# Reading an Antibody Interface, One Mutation at a Time

The target is a DUF4258 domain-containing protein from the Terrabacteria group.

Target sequence: MVKPIYFSTHARERMLLRGAIENEVIIAIRSGNWQPAKQGKFSARAQFDFSNQSPINQQFYAYKAVKSIFTDAPEKIVVVTVNVYYFN

Starting antibody, heavy and light chains, each numbered sequentially from its first residue: VH: EVQLVESGGGLVQPGGSLRLSCEASEITISSYYMNWVRQAPGKGLEWVSIIFTDGTTNYADSVKGRFTISRDNSKNTMYLQMNSLRAEDTAVYYCARNLGDIPLAFWGQGTLVTVSS VL: QSVLTQPPSVSAAPGQKVTISCSGSSSIDIWAQFSWYQQLPGTAPKLLIYDNNQRPSGIPDRFSGSKSGTSATLGITGLQTGDEADYYCGTEDDDTEAIVFGGGTKLTVL

Predicted complex (target, then binder):
């Protein structure tokens, strides 16, 4: 059984504001390409086809990248915040 | 028109404490990410702290352990409790409000804190 | 060394165009989003540009922003004496969500 991933209230709010969904964050974390983040946390990112309007500025972009900042505890992963970058 | 009004600045000795207030009008402060940003005389802007809508907080390394951001929703007021003050904390302190993901969209006029013997 | 580096000053004549650069260090994410703030003498800062190139309501279109890699540029056309101010770039630290500011650029309109 894989380690469960939980989302903090703050992370869920950032996801709504920035246009990420849980499955995108899970894909990024499960990719296994973790980098160190500040304060003992980790980051993981993934790129997705998007071809839509960004919720931030309403401009059209072909792609987005989802970056998650999370803690890795013995029994669980907790997503602390999420960033989304839109590009062509 | 939304206004943010800081108060509580003044002269304080090194090692002392001071609490700044930021009172908001026409908005509910707990619905927005709220920040403190400071500017030492003749210097640039330095971000100090943020309080998020869920009440979690973050701080610049230069103030961690000494400063505490908080809010009182019944008074629609954000606070910055500053302890163990140092000369380098001398600055104008601004409160600033994010608008969703838009950073520092609205600013108060600032309150001066001077830390001097 | 600063994470965001701006020239200390720039100048141009009324009616002309000026650009202000903001160079990110190697620590800046290639996908960083930049904001710009204007601080008129004796006043609080004001947001001019967010998300690299977006103007909030009330900012005239003679102010523009762009991004190339980890660097950002503020453009101001049709310079007016009232544009004389300090200009700061900023970006969010992805890990902490803190705002990192550039050192500021003083614009003189001569």
């Amino acid at each position: 059984m894989v380690k469960p991933i939980y989302f903090s209230t703050h992370a869920r709010e950032r996801m709504l504001l920035r246009g990420a969904i849980e499955n995108e964050v899970i894909i990024a974390i499960r990719s296994g390409n973790w980098q160190p983040a500040k304060q003992g946390k980790f980051s993981a990112r993934a790129q997705f086809d998007f071809s839509n309007q960004s919720p931030i500025n309403q401009q059209f972009y072909a792609y987005k990248a989802v970056k998650s900042i999370f803690t890795d505890a013995p029994e669980k992963i907790v997503v602390v915040t999420v960033n989304v970058y839109y590009f062509n | 028109e939304v206004q943010l009004v800081e108060s509580g600045g003044g002269l304080v000795q090194p090692g002392g404490s001071l609490r700044l207030s930021c009172e908001a009008s026409e908005i509910t402060i707990s619905s927005y990410y709220m920040n403190w940003v400071r500017q030492a005389p003749g210097k640039g802007l330095e971000w100090v702290s943020i309080i998020f809508t869920d009440g979690t907080t973050n701080y610049a390394d230069s103030v961690k352990g000494r400063f505490t951001i908080s809010r009182d929703n019944s008074k629609n007021t954000m606070y910055l409790q500053m302890n163990s003050l140092r000369a380098e904390d001398t600055a104008v302190y601004y409160c600033a409000r994010n608008l969703g993901d838009i950073p520092l969209a609205f600013w108060g006029q600032g309150t001066l804190v001077t830390v001097s013997s | 060394q600063s994470v965001l580096t701006q020239p200390p000053s720039v100048s141009a004549a009324p009616g002309q165009k000026v650009t202000i650069s903001c160079s990110g260090s190697s620590s800046i994410d290639i996908w960083a989003q930049f904001s710009w703030y204007q601080q008129l003498p004796g006043t609080a800062p004001k947001l001019l540009i967010y998300d690299n190139n977006q103007r909030p309501s009330g900012i005239p279109d003679r102010f523009s922003g762009s991004k190339s890699g980890t660097s950002a540029t503020l453009g101001i056309t049709g310079l007016q004496t009232g544009d004389e101010a300090d200009y700061y770039c900023g970006t969010e630290d992805d890990d902490t969500e803190a705002i990192v500011f550039g050192g500021g650029t003083k614009l003189t309109v001569l």

Every structure and every binding outcome below is computed, not measured in a laboratory.

## Round 1

Does heavy Gly100Gln + light Glu92Asp + light Glu97Leu, all in the third CDR loops, compromise recognition of the target?

Prediction: Yes, recognition is severely compromised, and the starting design stays the baseline. Before the change, light Glu97 hydrogen-bonds to the target's His10 and Thr81 and forms a salt bridge with its Arg14, while light Glu92 pairs with Arg14 and Arg18. Heavy Gly100 only grazes Leu17. The mutant complex is not modelled reliably enough to read new contacts. Leu97 cannot replace a negative charge, which probably hurts, but the mutations are not separated.

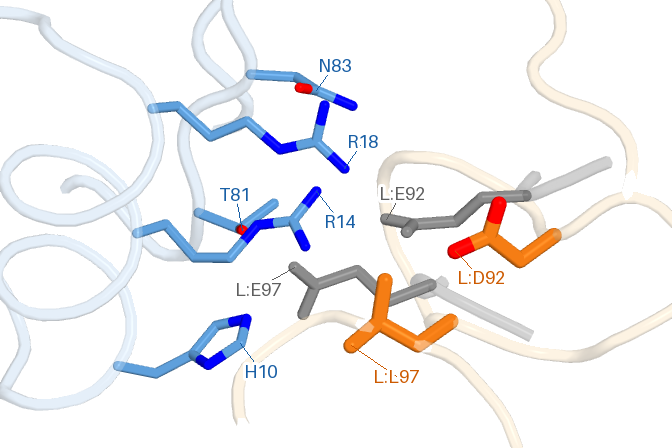
Light Glu97Leu and Glu92Asp near target His10, Arg14, Arg18, Thr81 and Asn83, with old side chains gray, new ones orange and target residues blue. Here and below, any dashes link polar atoms that lie close in one sampled model; a bond that most other predictions lack is treated as absent in the text.

## Round 2

Compare the light Tyr50Arg variant, changed in the framework beside CDR-L2, with the baseline: which binds the target more tightly?

Prediction: The Tyr50Arg variant, by a plain margin, so it becomes the new baseline. Both Tyr50 and Arg50 make only slight contact with the target's Ile56. Elsewhere, heavy Tyr33 now packs against His10, while heavy Asp54 loses its hydrogen bond to the His10 backbone. These mixed changes do not clearly explain the gain.

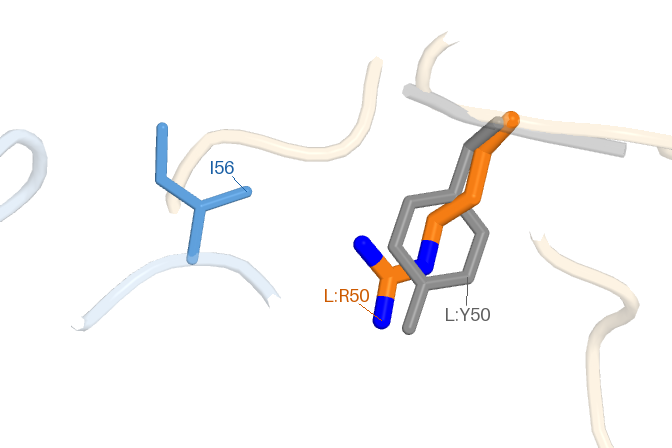
Light Tyr50Arg beside target Ile56.

## Round 3

Claim: the heavy Phe52Ser variant, changed in CDR-H2, is a better binder than the baseline. Agree or disagree?

Prediction: Disagree; it binds far worse, and the baseline stands. Phe52 packs on the target's His10. With Ser52 the model gives no dependable arrangement of the complex, so no replacement contact can be described. The likely reason is that serine is too small and polar to fill the place of an aromatic ring.

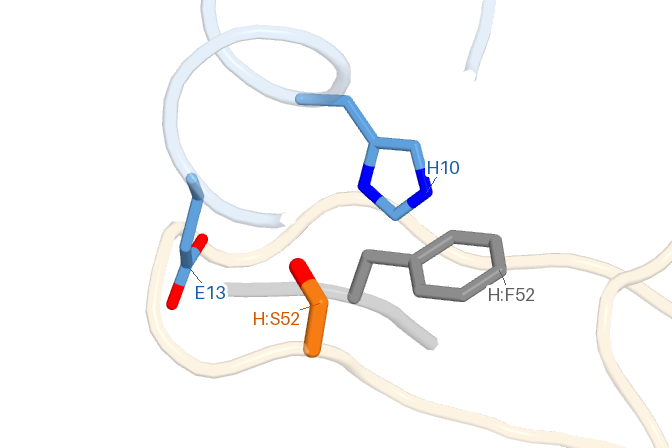
Heavy Phe52Ser near target His10 and Glu13.

## Round 4

If light Gln33Arg + light Asp95Glu were made, in CDR-L1 and CDR-L3, would you call the result a stronger or weaker binder?

Prediction: Stronger, plainly so, and both mutations are carried forward. Gln33 has only a slight contact with the target's Tyr85; Arg33 packs on Ile56 but lies near the like-charged Arg18. Glu95 keeps Asp95's salt bridge with Lys67 and its packing on Ala37, trades packing on Lys38 for a hydrogen bond to that residue's backbone, and adds packing on Ile69. Glutamate's extra length may help it do both jobs, though the pair is not separated.

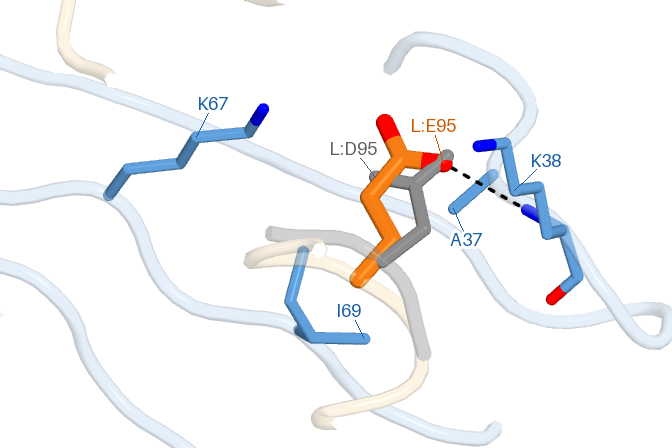
Light Asp95Glu near target Ala37, Lys38, Lys67 and Ile69.

## Round 5

Does light Trp31Phe + light Arg50Tyr, in CDR-L1 and the framework, compromise recognition of the target?

Prediction: Yes, recognition is plainly weaker, and the baseline is kept. Trp31 packs on the target's Arg45 and Tyr85; Phe31 keeps Tyr85 and reaches Phe87 but gives up Arg45. Arg50 hydrogen-bonds to the Ile56 backbone, whereas Tyr50 has no lasting contact. The smaller ring and the lost hydrogen bond could each contribute.

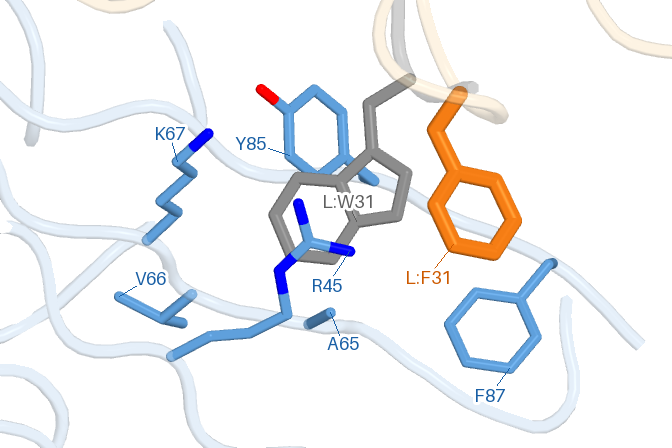
Light Trp31Phe near target Arg45, Ala65, Val66, Lys67, Tyr85 and Phe87.

## Round 6

Compare the light Ile30Glu + light Gln54Met + light Ala98Glu variant, with one mutation in each light-chain CDR, with the baseline: which binds the target more tightly?

Prediction: The triple variant, plainly, and it becomes the new baseline. Position 30 has no stable target contact before or after. Met54 packs on the target's Asn57 just as Gln54 does, and Glu98 gains only a light touch on Gln39. The contacts leave the improvement largely unexplained, and no single mutation can claim it.

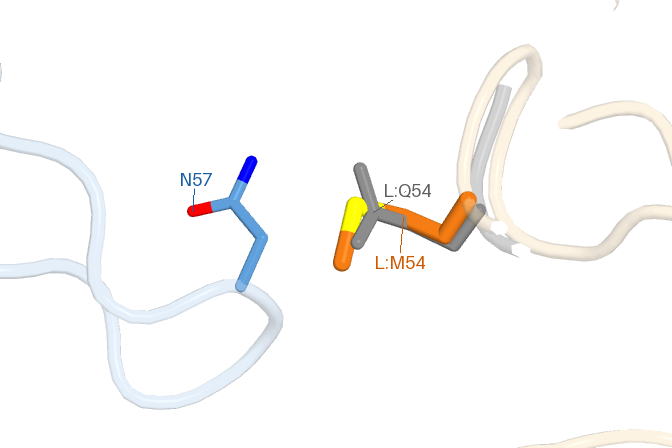
Light Gln54Met near target Asn57.

## Round 7

Claim: the light Glu97Tyr variant, changed in CDR-L3, is a better binder than the baseline. Agree or disagree?

Prediction: Disagree; it binds far worse, and the baseline holds. Tyr97 keeps the hydrogen bonds to the target's His10 and Thr81 and packs on His10 and Arg14, but loses Glu97's salt bridge with Arg14. Light Glu95 also loses its salt bridge with Lys67. Since tyrosine is neutral, the missing negative charge is the likeliest problem.

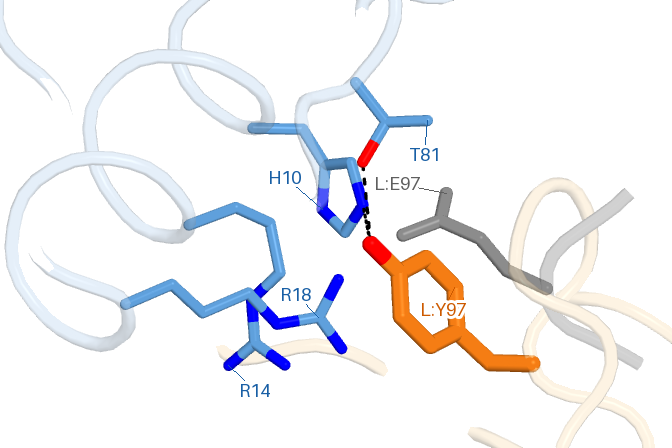
Light Glu97Tyr near target His10, Arg14, Arg18 and Thr81.

## Round 8

If heavy Phe52Asp + light Asp94Gln were made, in CDR-H2 and CDR-L3, would you call the result a stronger or weaker binder?

Prediction: Weaker, plainly, so neither mutation is kept. Phe52 packs on the target's His10, but Asp52 finds no steady partner. Asp94 forms a salt bridge with Lys67; Gln94 hydrogen-bonds to it instead, still packs on Asn83, and gains a backbone hydrogen bond there. Losing the aromatic ring and the charge pairing may both matter.

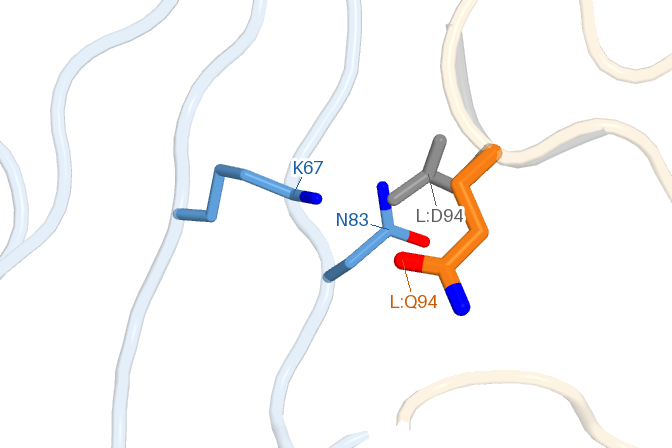
Light Asp94Gln near target Lys67 and Asn83.

## Round 9

Does heavy Tyr33Leu, in CDR-H1, compromise recognition of the target?

Prediction: Yes, severely, and the baseline remains. Tyr33 packs on the target's His10, Glu13 and Arg14 and hydrogen-bonds to Glu13. Leu33 makes only slight contact with all three. Leucine has neither an aromatic ring nor a hydroxyl group, which probably accounts for the loss.

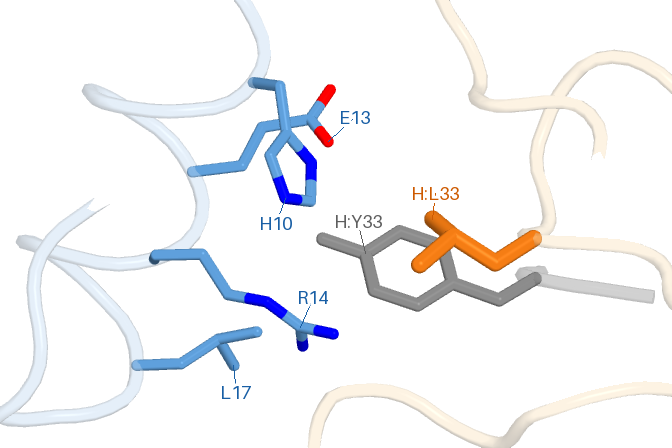
Heavy Tyr33Leu near target His10, Glu13, Arg14 and Leu17.

## Round 10

Compare the heavy Phe52His + heavy Gly100Met variant, changed in CDR-H2 and CDR-H3, with the baseline: which binds the target more tightly?

Prediction: The baseline does, by a wide margin, and it is retained. His52 still packs on the target's His10, as Phe52 does, and Met100 packs on Leu17, which Gly100 only grazes. The listed contacts therefore do not explain the drop, and the two mutations are not separated.

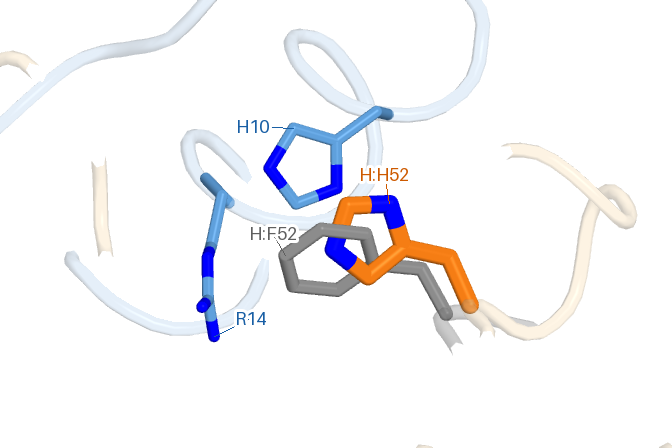
Heavy Phe52His near target His10 and Arg14.

## Round 11

Claim: the light Arg33Gln + light Met54Gln + light Glu95Asp variant, with one mutation in each light-chain CDR, is a better binder than the baseline. Agree or disagree?

Prediction: Disagree; it binds plainly worse, and the baseline stays. Gln33 only brushes the target's Tyr85, while Gln54 packs on Asn57 as Met54 does. Asp95 keeps the Lys67 salt bridge and Ala37 packing but loses Glu95's packing on Ile69 and hydrogen bond to the Lys38 backbone. The shorter acid is a plausible contributor, not a proven one.

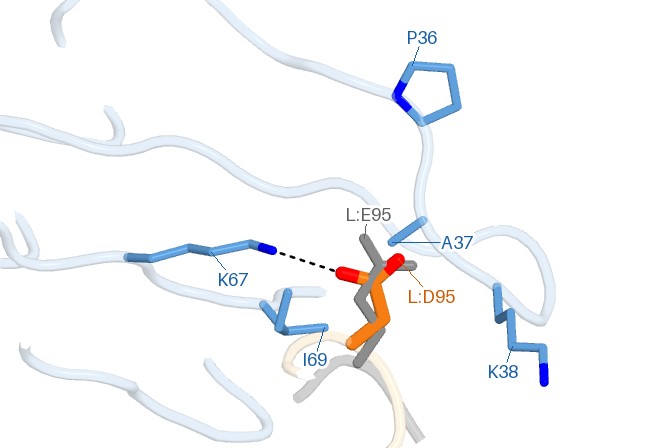
Light Glu95Asp near target Pro36, Ala37, Lys38, Lys67 and Ile69.

## Round 12

If heavy Asp54Gln + light Asp29Phe + light Glu97Asp were made, in CDR-H2, CDR-L1 and CDR-L3, would you call the result a stronger or weaker binder?

Prediction: Much weaker, so the baseline is unchanged. Gln54 packs on the target's Thr9 and His10 but loses Asp54's hydrogen bond to the His10 backbone. Phe29 drops Asp29's salt bridge with Lys67. Asp97 keeps the Arg14 salt bridge and the hydrogen bonds to His10 and Thr81, but no longer packs on His10. The lost charge at position 29 is one likely cause among several.

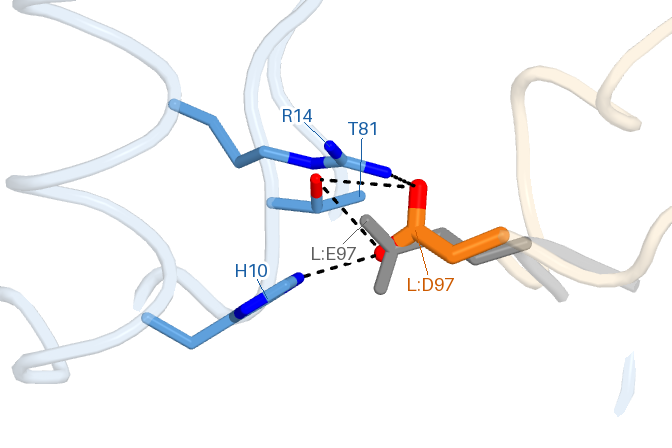
Light Glu97Asp near target His10, Arg14 and Thr81.

## Round 13

Does light Met54Gln, in CDR-L2, compromise recognition of the target?

Prediction: No, recognition is essentially unaffected, and the baseline keeps Met54. Both side chains pack on the target's Asn57. Their similar size probably lets either one serve here.

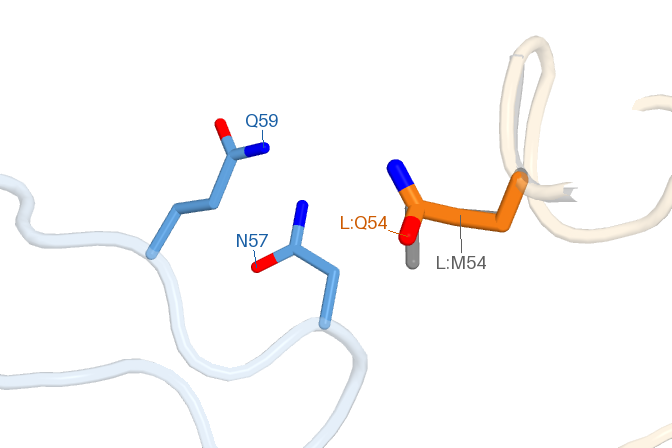
Light Met54Gln near target Asn57 and Gln59.

## Round 14

Compare the heavy Gly100Trp + light Trp31Lys variant, changed in CDR-H3 and CDR-L1, with the baseline: which binds the target more tightly?

Prediction: The baseline does, plainly, and it remains in place. Trp100 touches the target's Leu17 no more firmly than Gly100. Trp31 packs on Arg45, Ala65, Lys67 and Tyr85; Lys31 keeps Tyr85 and adds Phe87 but loses the rest. A positive side chain probably suits a spot near Arg45 and Lys67 poorly.

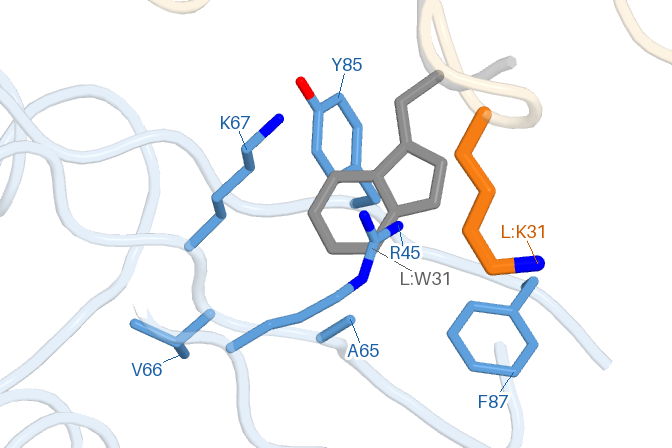
Light Trp31Lys near target Arg45, Ala65, Val66, Lys67, Tyr85 and Phe87.

## Round 15

Claim: the heavy Phe52Gln + light Trp31Leu + light Glu95Gln variant, changed in CDR-H2, CDR-L1 and CDR-L3, is a better binder than the baseline. Agree or disagree?

Prediction: Disagree; it binds far worse, and nothing is carried forward. Gln52 still packs on the target's His10. Leu31 keeps only Tyr85 from Trp31's packing partners. Gln95 retains the hydrogen bond to the Lys38 backbone but loses Glu95's salt bridge with Lys67. Less aromatic surface and less negative charge are both plausible causes.

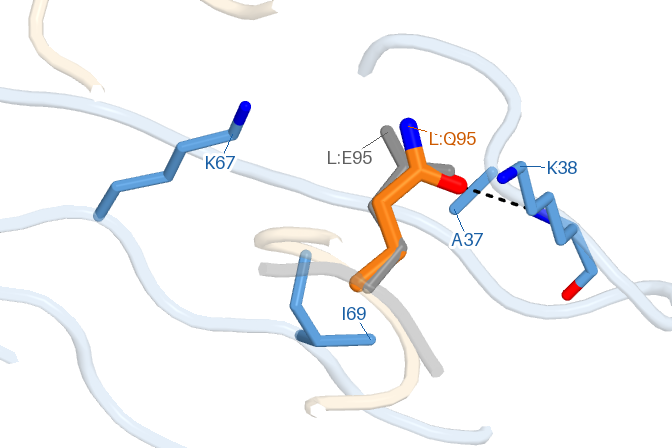
Light Glu95Gln near target Ala37, Lys38, Lys67 and Ile69.

## Round 16

If heavy Ser31Asp + light Arg50Tyr + light Glu98Ala were made, in CDR-H1, the framework and CDR-L3, would you call the result a stronger or weaker binder?

Prediction: Weaker, plainly, and the baseline stands. Position 31 of the heavy chain has no steady target contact either way. Tyr50 merely brushes the target's Ile56, losing Arg50's hydrogen bond to its backbone, and Ala98 loses Glu98's light touch on Gln39. The lost hydrogen bond may contribute, but the mutations are not separated.

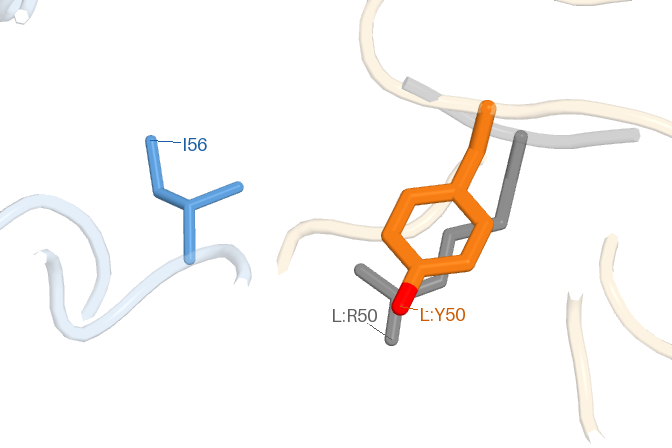
Light Arg50Tyr near target Ile56.

## Round 17

Does heavy Asp101Lys + light Asp93Gly + light Glu97Asp, all in the third CDR loops, compromise recognition of the target?

Prediction: Yes, severely, and the baseline is kept. Asp101 forms salt bridges with the target's Arg14 and Arg18; Lys101 instead contacts Pro55 and Ile56. Gly93 loses Asp93's salt bridge with Lys38. Asp97 keeps the Arg14 salt bridge but loses its contacts with Thr81. Reversing one charge and removing another, opposite a basic surface, is the likely trouble.

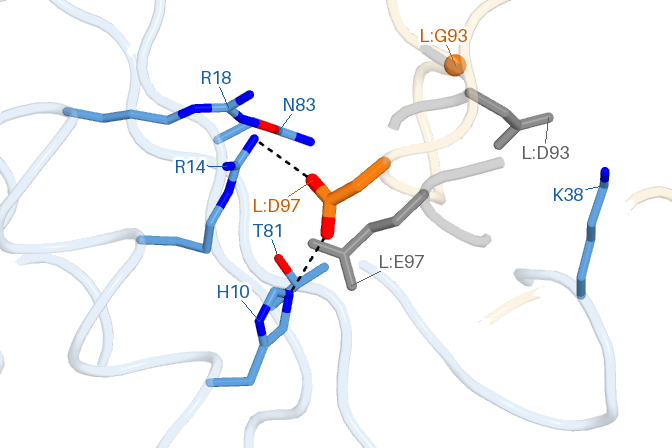
Light Glu97Asp and Asp93Gly near target His10, Arg14, Arg18, Lys38, Thr81 and Asn83.

## Round 18

Compare the light Trp31Ile + light Glu92Tyr variant, changed in CDR-L1 and CDR-L3, with the baseline: which binds the target more tightly?

Prediction: The baseline does, by a wide margin, and it is unchanged. Ile31 packs only on the target's Tyr85, losing Trp31's reach to Arg45, Ala65 and Lys67. Tyr92 hydrogen-bonds to Arg14 but cannot form Glu92's salt bridges with Arg14 and Arg18. Lost aromatic surface and lost charge may both weaken the modelled complex.

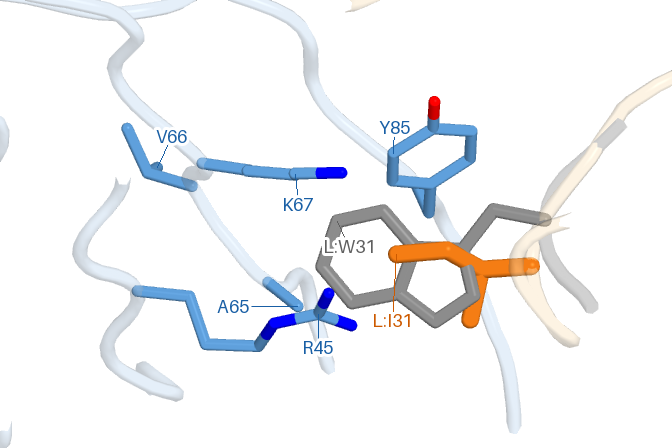
Light Trp31Ile near target Arg45, Ala65, Val66, Lys67 and Tyr85.

## The best design and its lessons

The best design is the baseline set in Round 6. It carries light Ile30Glu, Gln33Arg, Tyr50Arg, Gln54Met, Asp95Glu and Ala98Glu, and is predicted to bind far better than the start.

Best design, heavy then light chain: VH: EVQLVESGGGLVQPGGSLRLSCEASEITISSYYMNWVRQAPGKGLEWVSIIFTDGTTNYADSVKGRFTISRDNSKNTMYLQMNSLRAEDTAVYYCARNLGDIPLAFWGQGTLVTVSS VL: QSVLTQPPSVSAAPGQKVTISCSGSSSIDEWARFSWYQQLPGTAPKLLIRDNNMRPSGIPDRFSGSKSGTSATLGITGLQTGDEADYYCGTEDDETEEIVFGGGTKLTVL

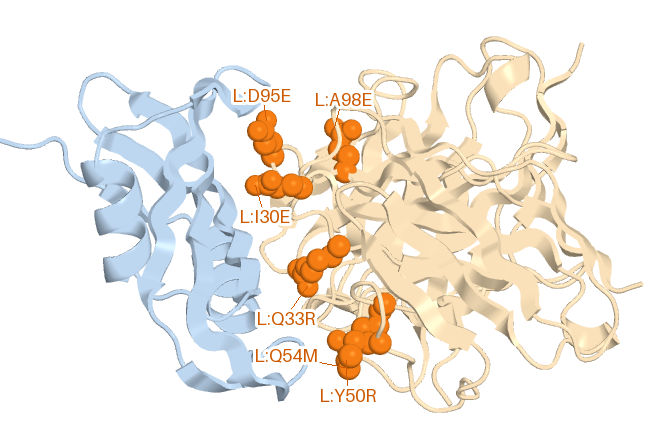
The whole final complex, with the target pale blue, the binder pale orange and the side chains that differ from the start shown as orange spheres.

What does this target want from a binder? The predictions favor acidic side chains facing its basic residues. Heavy Asp101 and light Glu92 and Glu97 meet Arg14, with Asp101 and Glu92 also reaching Arg18; light Asp93 meets Lys38; and light Asp29, Asp94 and Glu95 meet Lys67. The clearest evidence is at light 97, where tyrosine alone is predicted to be very costly. Elsewhere the acids were replaced only alongside other mutations, so their individual weight is uncertain. At light 95, glutamate looks preferable to aspartate or glutamine, with the same caution.

The predictions also favor aromatic side chains at heavy Tyr33 and Phe52 and light Trp31. Leucine at heavy 33 and serine at heavy 52 each fail alone. Every replacement tried at light 31 loses, though always in company.

Arginine suits light 50 better than tyrosine in the model, while light 54 accepts methionine or glutamine equally. The value of light Glu30, Arg33 and Glu98 is unresolved individually, as is the effect of replacing heavy Gly100.

What should be avoided? Chiefly, removing or reversing the acids that face the basic patch, and trimming the aromatic residues that pack around His10 and Tyr85. A surviving contact is no guarantee either: several variants keep much of their packing or hydrogen bonding and are still predicted to bind worse.